Swaps in a minibinder against an anti-sigma F factor antagonist

The surface covered here is built mostly from two helices of the target. One carries S56, L59, L63 and R67, and the other carries R87, L88, M91 and A92, running on to R96 and I97. Beside them lies a loop with F53 and D55, and a little further off are two acidic residues, E19 and D21. The site is therefore a greasy middle with charged edges: acidic on one side, arginine-rich on the other. The target is the anti-sigma F factor antagonist from Bacillota, a protein that helps switch on sigma F during spore formation.

Target sequence: MEIELKYRGNVLVVTLKGELDQHSADRFRDNVEKELDKEIAMHVLFNLSDLTFMDSSGLGVILGRYRRVNSAGGRMAACFVHPSVERLYNMAGLPRIIPSYDSEVHALAALKG

The starting binder has 63 residues. Its first helix lays I23, L26 and L27 over M91 and A92, while E35 and E36 pair with R87. Its second helix brings T40, R43, L44, S47 and F48 to the F53–L59 stretch, and a C-terminal tail from F56 to E62 crosses L59, L63 and the R96 end.

Starting design: NPSSNPPLSPEDRAKARRAIRRIIRLLKRALRRGEEDPETLRRLIESFENADPDDFYAGYPEL

Predicted starting complex, target first:
């Protein structure tokens, strides 16, 4: 799995490529936590255009990051949810806490605050 | 470690267990109906059968 991290103002944009499962979940957590520890970003945007698989381990680390961001007063969003993970994304109820958008621009506009 | 956040309350852990059971039920139904690739569905089912409820967010949405 590849992870790319960039800032757009106070939003940390996390781009995931490949599979988020038990083999990649720790690296995902550690990379995102390291950036959040810098206290530059208040919000997080996941760009999921190239995330082709996610399982319970992946869901767990995403929810853990949501808990941290939400408890600090921030918000979380996603964009480009790949069709191959869309069923699980919806089954897990993620749209209610991590809304999904059809573009990075729309997601960033929604996170402005 | 997904559990780097505060531990779940007993109530939130129960909600997480219910969500996991619901997801497993839906995945098994999809497998029976041939709605997605069966190898992918079996991989997901096995993953959720081994999931730790303490790794899920407090107040996880009920479905």
């Amino acid at each position: 799995m590849e992870i790319e991290l960039k800032y757009r103002g106070n939003v940390l944009v996390v781009t995931l490529k490949g599979e988020l499962d038990q083999h990649s979940a720790d690296r995902f957590r550690d990379n995102v936590e390291k950036e959040l520890d810098k206290e530059i970003a208040m919000h997080v945007l996941f760009n999921l255009s190239d995330l082709t698989f996610m399982d319970s381990s992946g869901l767990g680390v995403i929810l853990g990051r949501y808990r941290r961001v939400n408890s600090a007063g921030g918000r979380m969003a996603a964009c480009f949810v790949h069709p191959s993970v869309e069923r699980l994304y919806n089954m897990a109820g993620l749209p209610r806490i991590i809304p999904s958008y059809d573009s990075e621009v729309h997601a960033l506009a929604a996170l402005k605050g | 470690n997904p559990s780097s956040n505060p531990p779940l309350s007993p109530e939130d852990r129960a909600k997480a267990r219910r969500a996991i059971r619901r997801i497993i039920r839906l995945l098994k139904r999809a497998l029976r109906r041939g709605e997605e690739d069966p190898e992918t569905l079996r991989r997901l089912i096995e993953s959720f059968e081994n999931a730790d409820p303490d790794d899920f967010y407090a107040g996880y949405p009920e479905l």

Nothing here was tested at the bench: the structures and the effects on binding are all a model's predictions.

Trial 1. The swaps were P2L + S3N, in the binder's N-terminal loop. P2 made only slight contact with the target's R29, and S3 had no lasting contact. The pair was predicted to be beneficial and was carried forward. L2 now rested against S57 and V61, with a backbone H-bond to R29, while the N3 side chain H-bonded to R65 and to the backbone of G60. Probably a nonpolar side chain and a polar one each found a suitable partner, though the two were not separated.

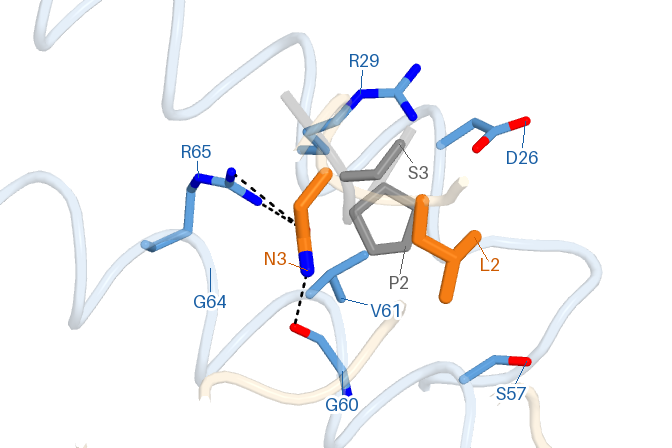
Close-up of P2L + S3N, old side chains gray and new ones orange, with target residues including R29, G60, V61 and R65 in blue. In every panel, a dashed line is a polar contact in that particular model; a bond that most other predictions lack is treated as absent in the text.

Trial 2. S47A changed a second-helix residue whose side chain H-bonded to D55 and S56 of the target. The swap was predicted to be deleterious, so S47 stayed. A47 kept the backbone H-bond to S56 and its contact with D55, but alanine has no hydroxyl, and the loss of those side-chain H-bonds is the likely reason.

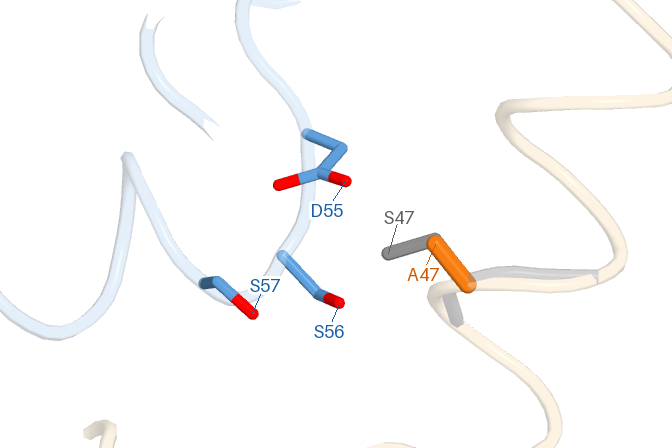
Close-up of S47A with target residues D55, S56 and S57.

Trial 3. R43M + F48M altered two more second-helix positions. R43 formed salt bridges with E19 and D21 and lay against F53; F48 touched D55, S56, L59 and L88. Predicted binding was greatly reduced, and the working design was kept. M43 still met F53 but, being uncharged, could not pair with the acids, which may explain part of the drop. M48 reached only S56 and L59, and L2 and N3 also lost contacts.

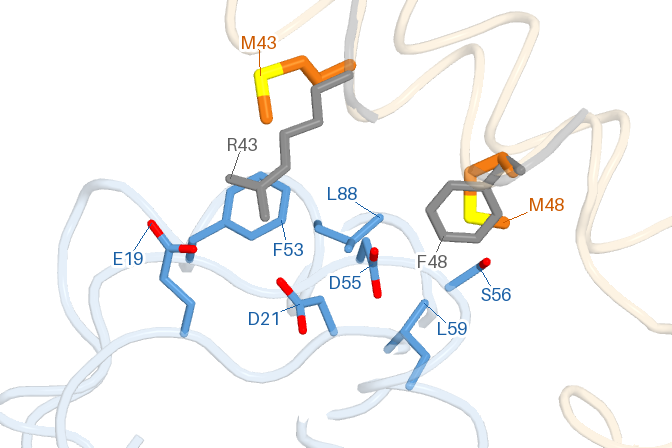
Close-up of R43M + F48M with target residues including E19, D21, F53 and L59.

Trial 4. N3L + S47R replaced two residues that both used side-chain H-bonds: N3 to R65 and the backbone of G60, S47 to D55 and S56. The pair ranked much lower and was dropped. The model could not place either new side chain reliably, so the contacts do not explain the result. Arginine is far bulkier than serine, which may have mattered.

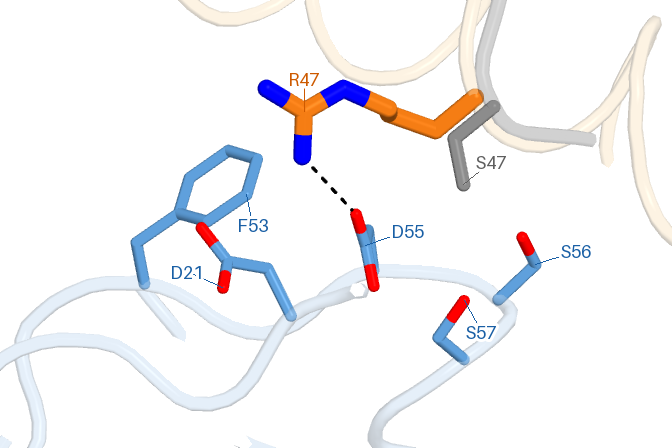
Close-up of S47R, from trial 4, with target residues D21, F53, D55, S56 and S57.

Trial 5. L26Y + F56N changed a first-helix leucine resting on M91 and a tail phenylalanine set against L59 and L63. The model called the pair strongly harmful, and it was not kept. Y26 still met M91, but N56 made only glancing contacts, around D26, R29 and V61, and L2 and N3 lost part of their hold. Polar asparagine is probably a poor stand-in for a nonpolar ring beside leucines.

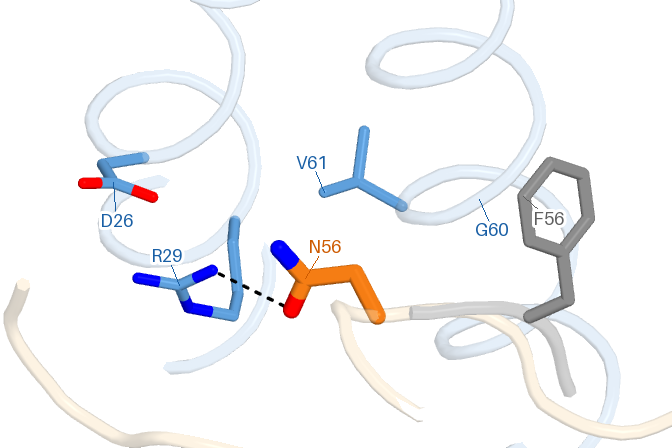
Close-up of F56N, from trial 5, with the old binder laid onto the new pose and target residues D26, R29, G60 and V61.

Trial 6. E35M removed a loop glutamate that formed a salt bridge with R87. Predicted binding was essentially unchanged, and E35 was retained. M35 lay against R87 instead. The neighboring E36 still paired with that arginine, which may be why losing one charge cost so little.

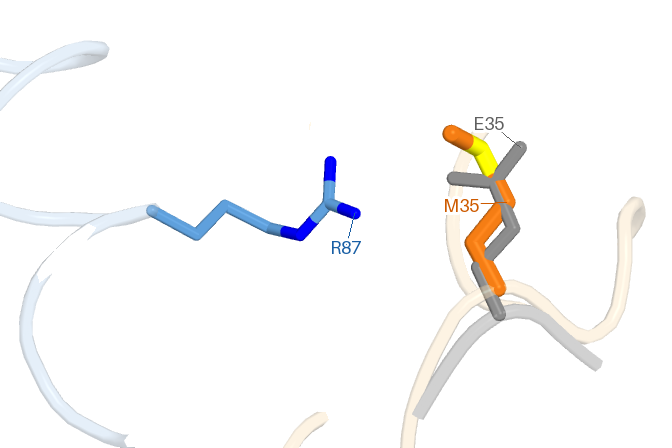
Close-up of E35M with target residue R87.

Trial 7. F56L returned to the tail position where phenylalanine touched L59 and L63. This single swap was predicted to be helpful, and L56 joined the working design. The contacts do not account for it: L56 met only L59, while Y57 lost Y66 and R67, and P61 lost I97. What can be said is that leucine, like phenylalanine, is nonpolar and so suits L59.

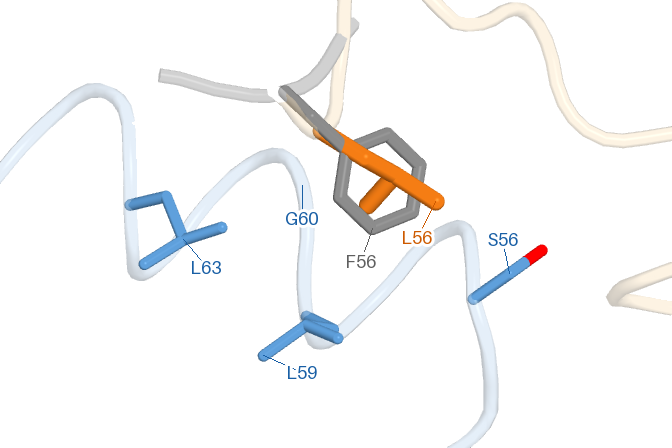
Close-up of F56L with target residues S56, L59, G60 and L63.

Trial 8. F48W put a larger aromatic in place of the phenylalanine that touched D55, S56, L59 and L88. It ranked lower, and F48 was kept. W48 held on to S56, L59 and L88 but not D55, and N3 lost its H-bond to the backbone of G60. The extra bulk may simply fit less well.

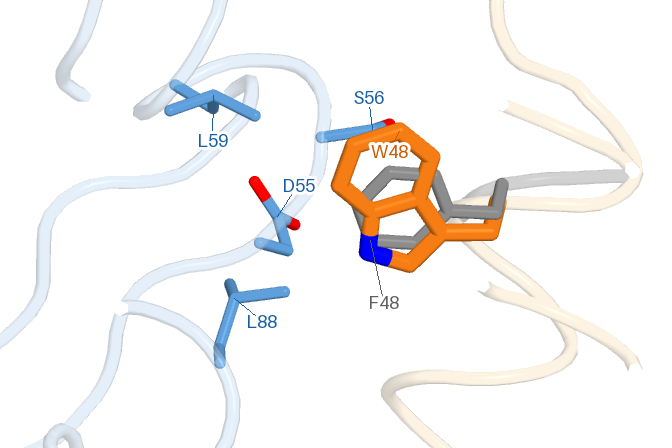
Close-up of F48W with target residues D55, S56, L59 and L88.

Trial 9. A51E changed a small loop residue that just grazed S56. The model judged the swap severely deleterious, and A51 remained. E51 actually gained an H-bond to S56, yet S47 lost its H-bond to D55 and Y60 lost I97. A new negative charge in the neighborhood of D55 is a plausible cause.

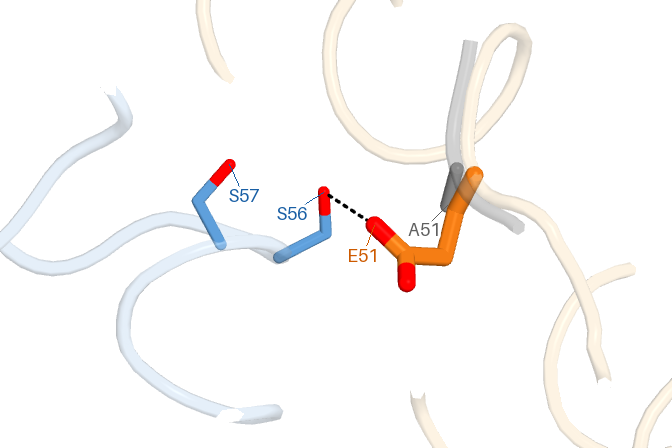
Close-up of A51E with target residues S56 and S57.

Trial 10. R43N + L44I touched neighbors in the second helix: R43 with its salt bridges to E19 and D21, and L44 resting on F53 and D55. Predicted binding fell sharply, and neither swap was adopted. The whole binder shifted; N43 had no lasting contact and I44 only brushed S56. Asparagine is short and uncharged, so it could not replace the salt bridges, a likely part of the loss.

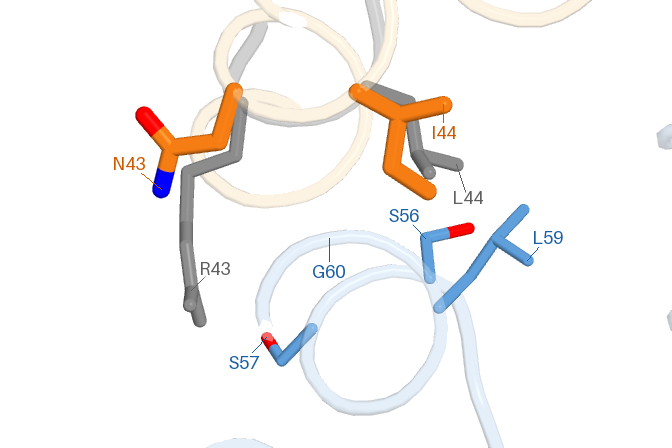
Close-up of R43N + L44I, with the old binder laid onto the new pose and target residues S56, S57, L59 and G60.

Trial 11. L26S + E62L altered the leucine on M91 and a tail glutamate that formed a salt bridge with R96 and touched A92 and G93. The pair was predicted to be harmful and was set aside. S26 made only light contact with R87 and M91, and L62 made none that lasted. N5 gained an H-bond to R67, but L2 lost its backbone H-bond to R29. Leucine cannot pair with R96, which probably contributed.

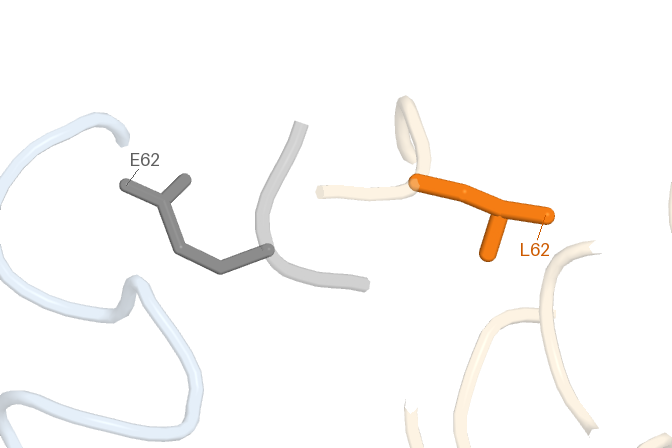
Close-up of E62L, from trial 11, with the old binder laid onto the new pose and no target residue close enough to be drawn.

Trial 12. R22K + R43E changed two arginines: R22, whose side chain H-bonded to the backbone of M91, and R43, paired with E19 and D21. The combination ranked far lower, and both arginines stayed. Neither new residue was placed with confidence, so there are no contacts to interpret. Still, a glutamate at 43 would be expected to repel the target's two acids.

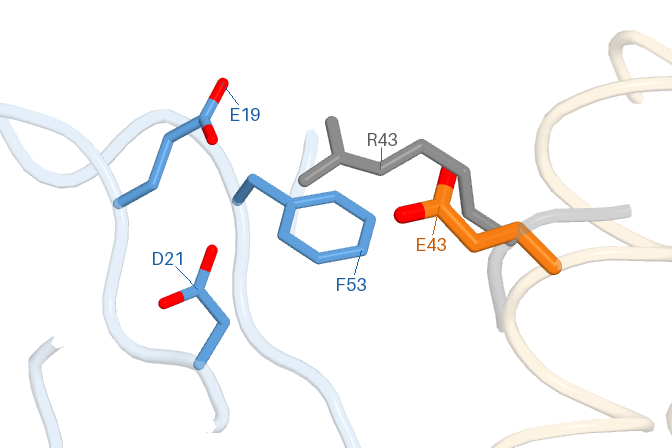
Close-up of R43E, from trial 12, with target residues E19, D21 and F53.

Trial 13. L2K + A58Q replaced the leucine on S57 and V61 and a tail alanine resting on L63. Predicted binding was reduced, and the working design stood. K2 lost all steady contact, and N3 lost its H-bond to G60. Q58 did gain contact with R67, including a backbone H-bond. A charged lysine likely suits the spot by V61 less than leucine does.

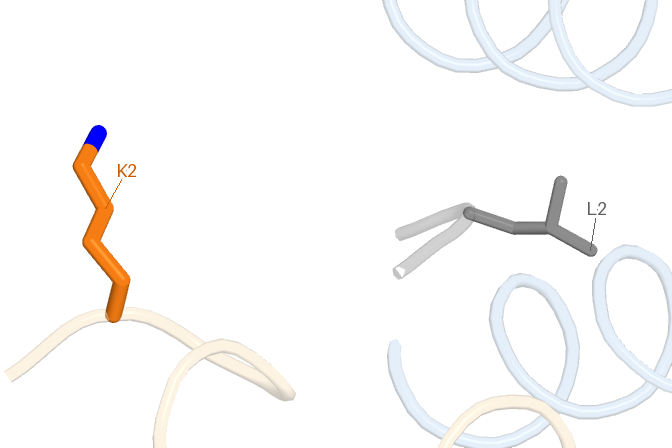
Close-up of L2K, from trial 13, with the old binder laid onto the new pose and no target residue close enough to be drawn.

Trial 14. I23E + E62S changed a first-helix isoleucine lightly touching M91 and the tail glutamate paired with R96. The model rated the pair strongly deleterious, and it went no further. E23 rested against M91, while S62 found no stable partner. Serine carries no charge to answer R96, a probable contributor.

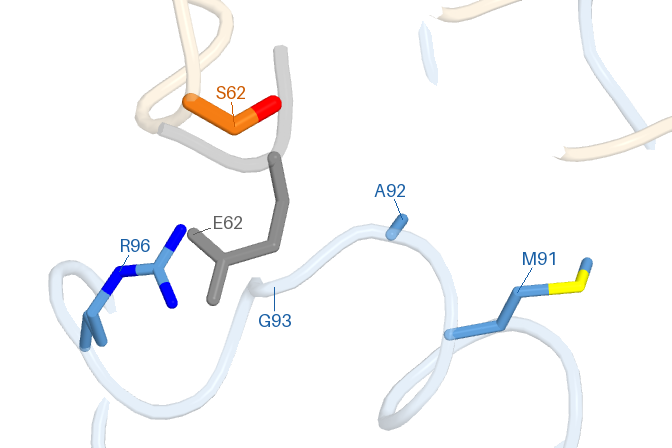
Close-up of E62S, from trial 14, with target residues M91, A92, G93 and R96.

Trial 15. L26G + Y57Q removed the leucine side chain over M91 and a tail tyrosine that made slight contact with R67. The pair ranked lower and was not kept. Q57 gained an H-bond to R67, but G26 hardly met M91, S47 lost D55, and E62 lost its salt bridge with R96. Glycine has no side chain to cover M91, which may outweigh the gain.

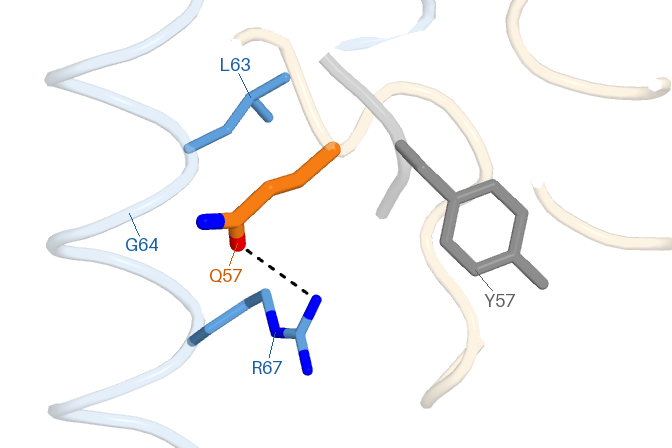
Close-up of Y57Q, from trial 15, with target residues L63, G64 and R67.

Trial 16. E35I + L56Q changed the glutamate paired with R87 and the leucine resting on L59. Predicted binding was much reduced, and both original residues stayed. I35 lay against R87. Q56 moved to G60 and V61, with a backbone-to-backbone H-bond to V61, and N3 lost its H-bond to G60. Polar glutamine probably suits the ground near L59 poorly, though E35I was never tried alone.

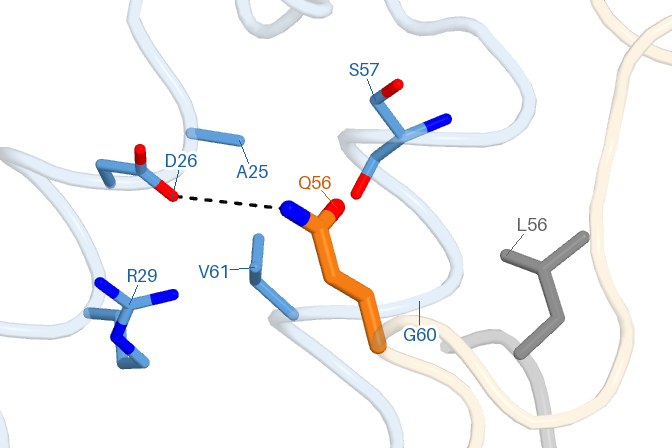
Close-up of L56Q, from trial 16, with the old binder laid onto the new pose and target residues including D26, R29, G60 and V61.

Trial 17. L27T + E36L altered a first-helix leucine on M91 and a loop glutamate that both touched and paired with R87. The swaps were predicted to be deleterious together, and neither was taken up. T27 scarcely reached M91; L36 still lay on R87 but without a salt bridge. Threonine's smaller, more polar side chain may cover methionine less well.

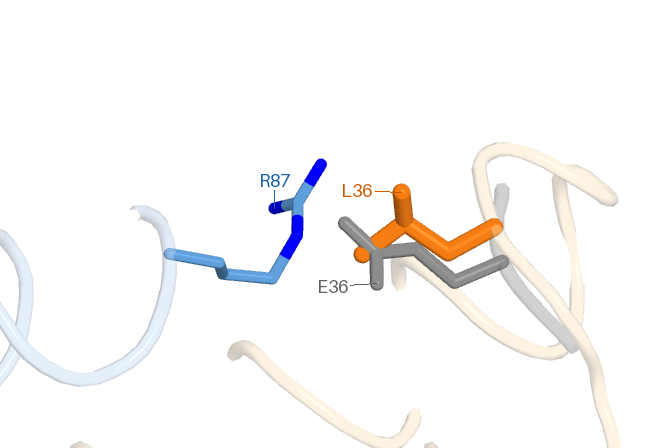
Close-up of E36L, from trial 17, with target residue R87.

Trial 18. F48L + P61D changed the phenylalanine over D55, S56, L59 and L88 and a tail proline resting on R96. The pair was predicted to be severely harmful, and the working design stood. L48 touched only S56, D61 barely met R96, and both N3 and S47 lost H-bonds. Leucine is smaller than phenylalanine and has no ring, so it likely fills this site less completely.

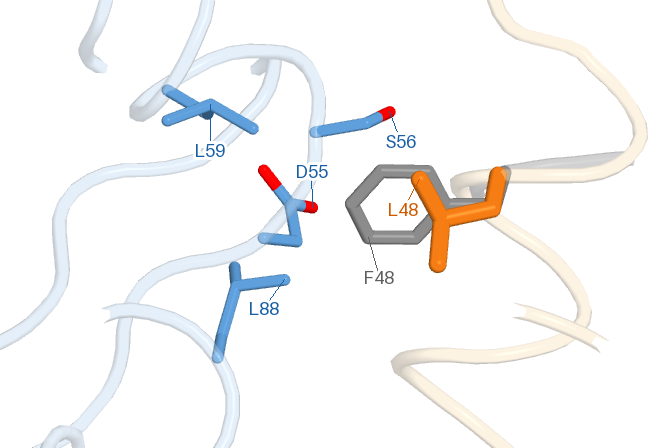
Close-up of F48L, from trial 18, with target residues D55, S56, L59 and L88.

The best design overall was the start plus P2L, S3N and F56L, and it is predicted to bind better than the start.

Final design: NLNSNPPLSPEDRAKARRAIRRIIRLLKRALRRGEEDPETLRRLIESFENADPDDLYAGYPEL

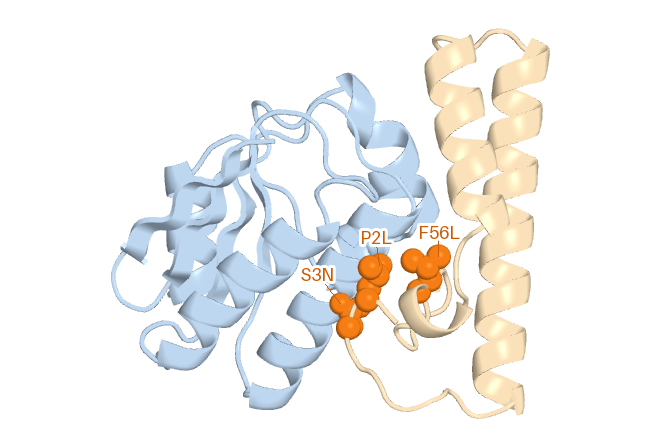
The whole final complex, with the target pale blue, the binder pale orange, and the side chains that differ from the start shown as orange spheres.

What this target wants from a binder, as far as the predictions go, is a different chemistry at each part of the site. Facing D55 and S56, they favor a small side chain that can H-bond: S47A alone was harmful. Next to it, position 48 favors phenylalanine; tryptophan alone ranked lower, and methionine and leucine fell further, though each in a pair. Position 43 appears to need a positive charge for E19 and D21, since methionine, asparagine and glutamate all came with large losses, again always in pairs.

Over M91, the predictions favor leucines at 26 and 27; every replacement there sat in a losing pair, so the evidence is suggestive. At position 56, by L59, leucine beat phenylalanine outright, while the polar asparagine and glutamine appeared only in poor pairs. At the arginine-rich edge, E62 seems worth keeping for R96, whereas E35 could become methionine at no predicted cost. At the N-terminus, L2 and N3 helped together, their separate shares unknown.

The things to avoid are added negative charge near D55, as A51E showed, and, more tentatively, polar side chains against the leucines. A new contact is also no guarantee: E51 gained an H-bond and ranked far lower, while L56 touched less and ranked higher.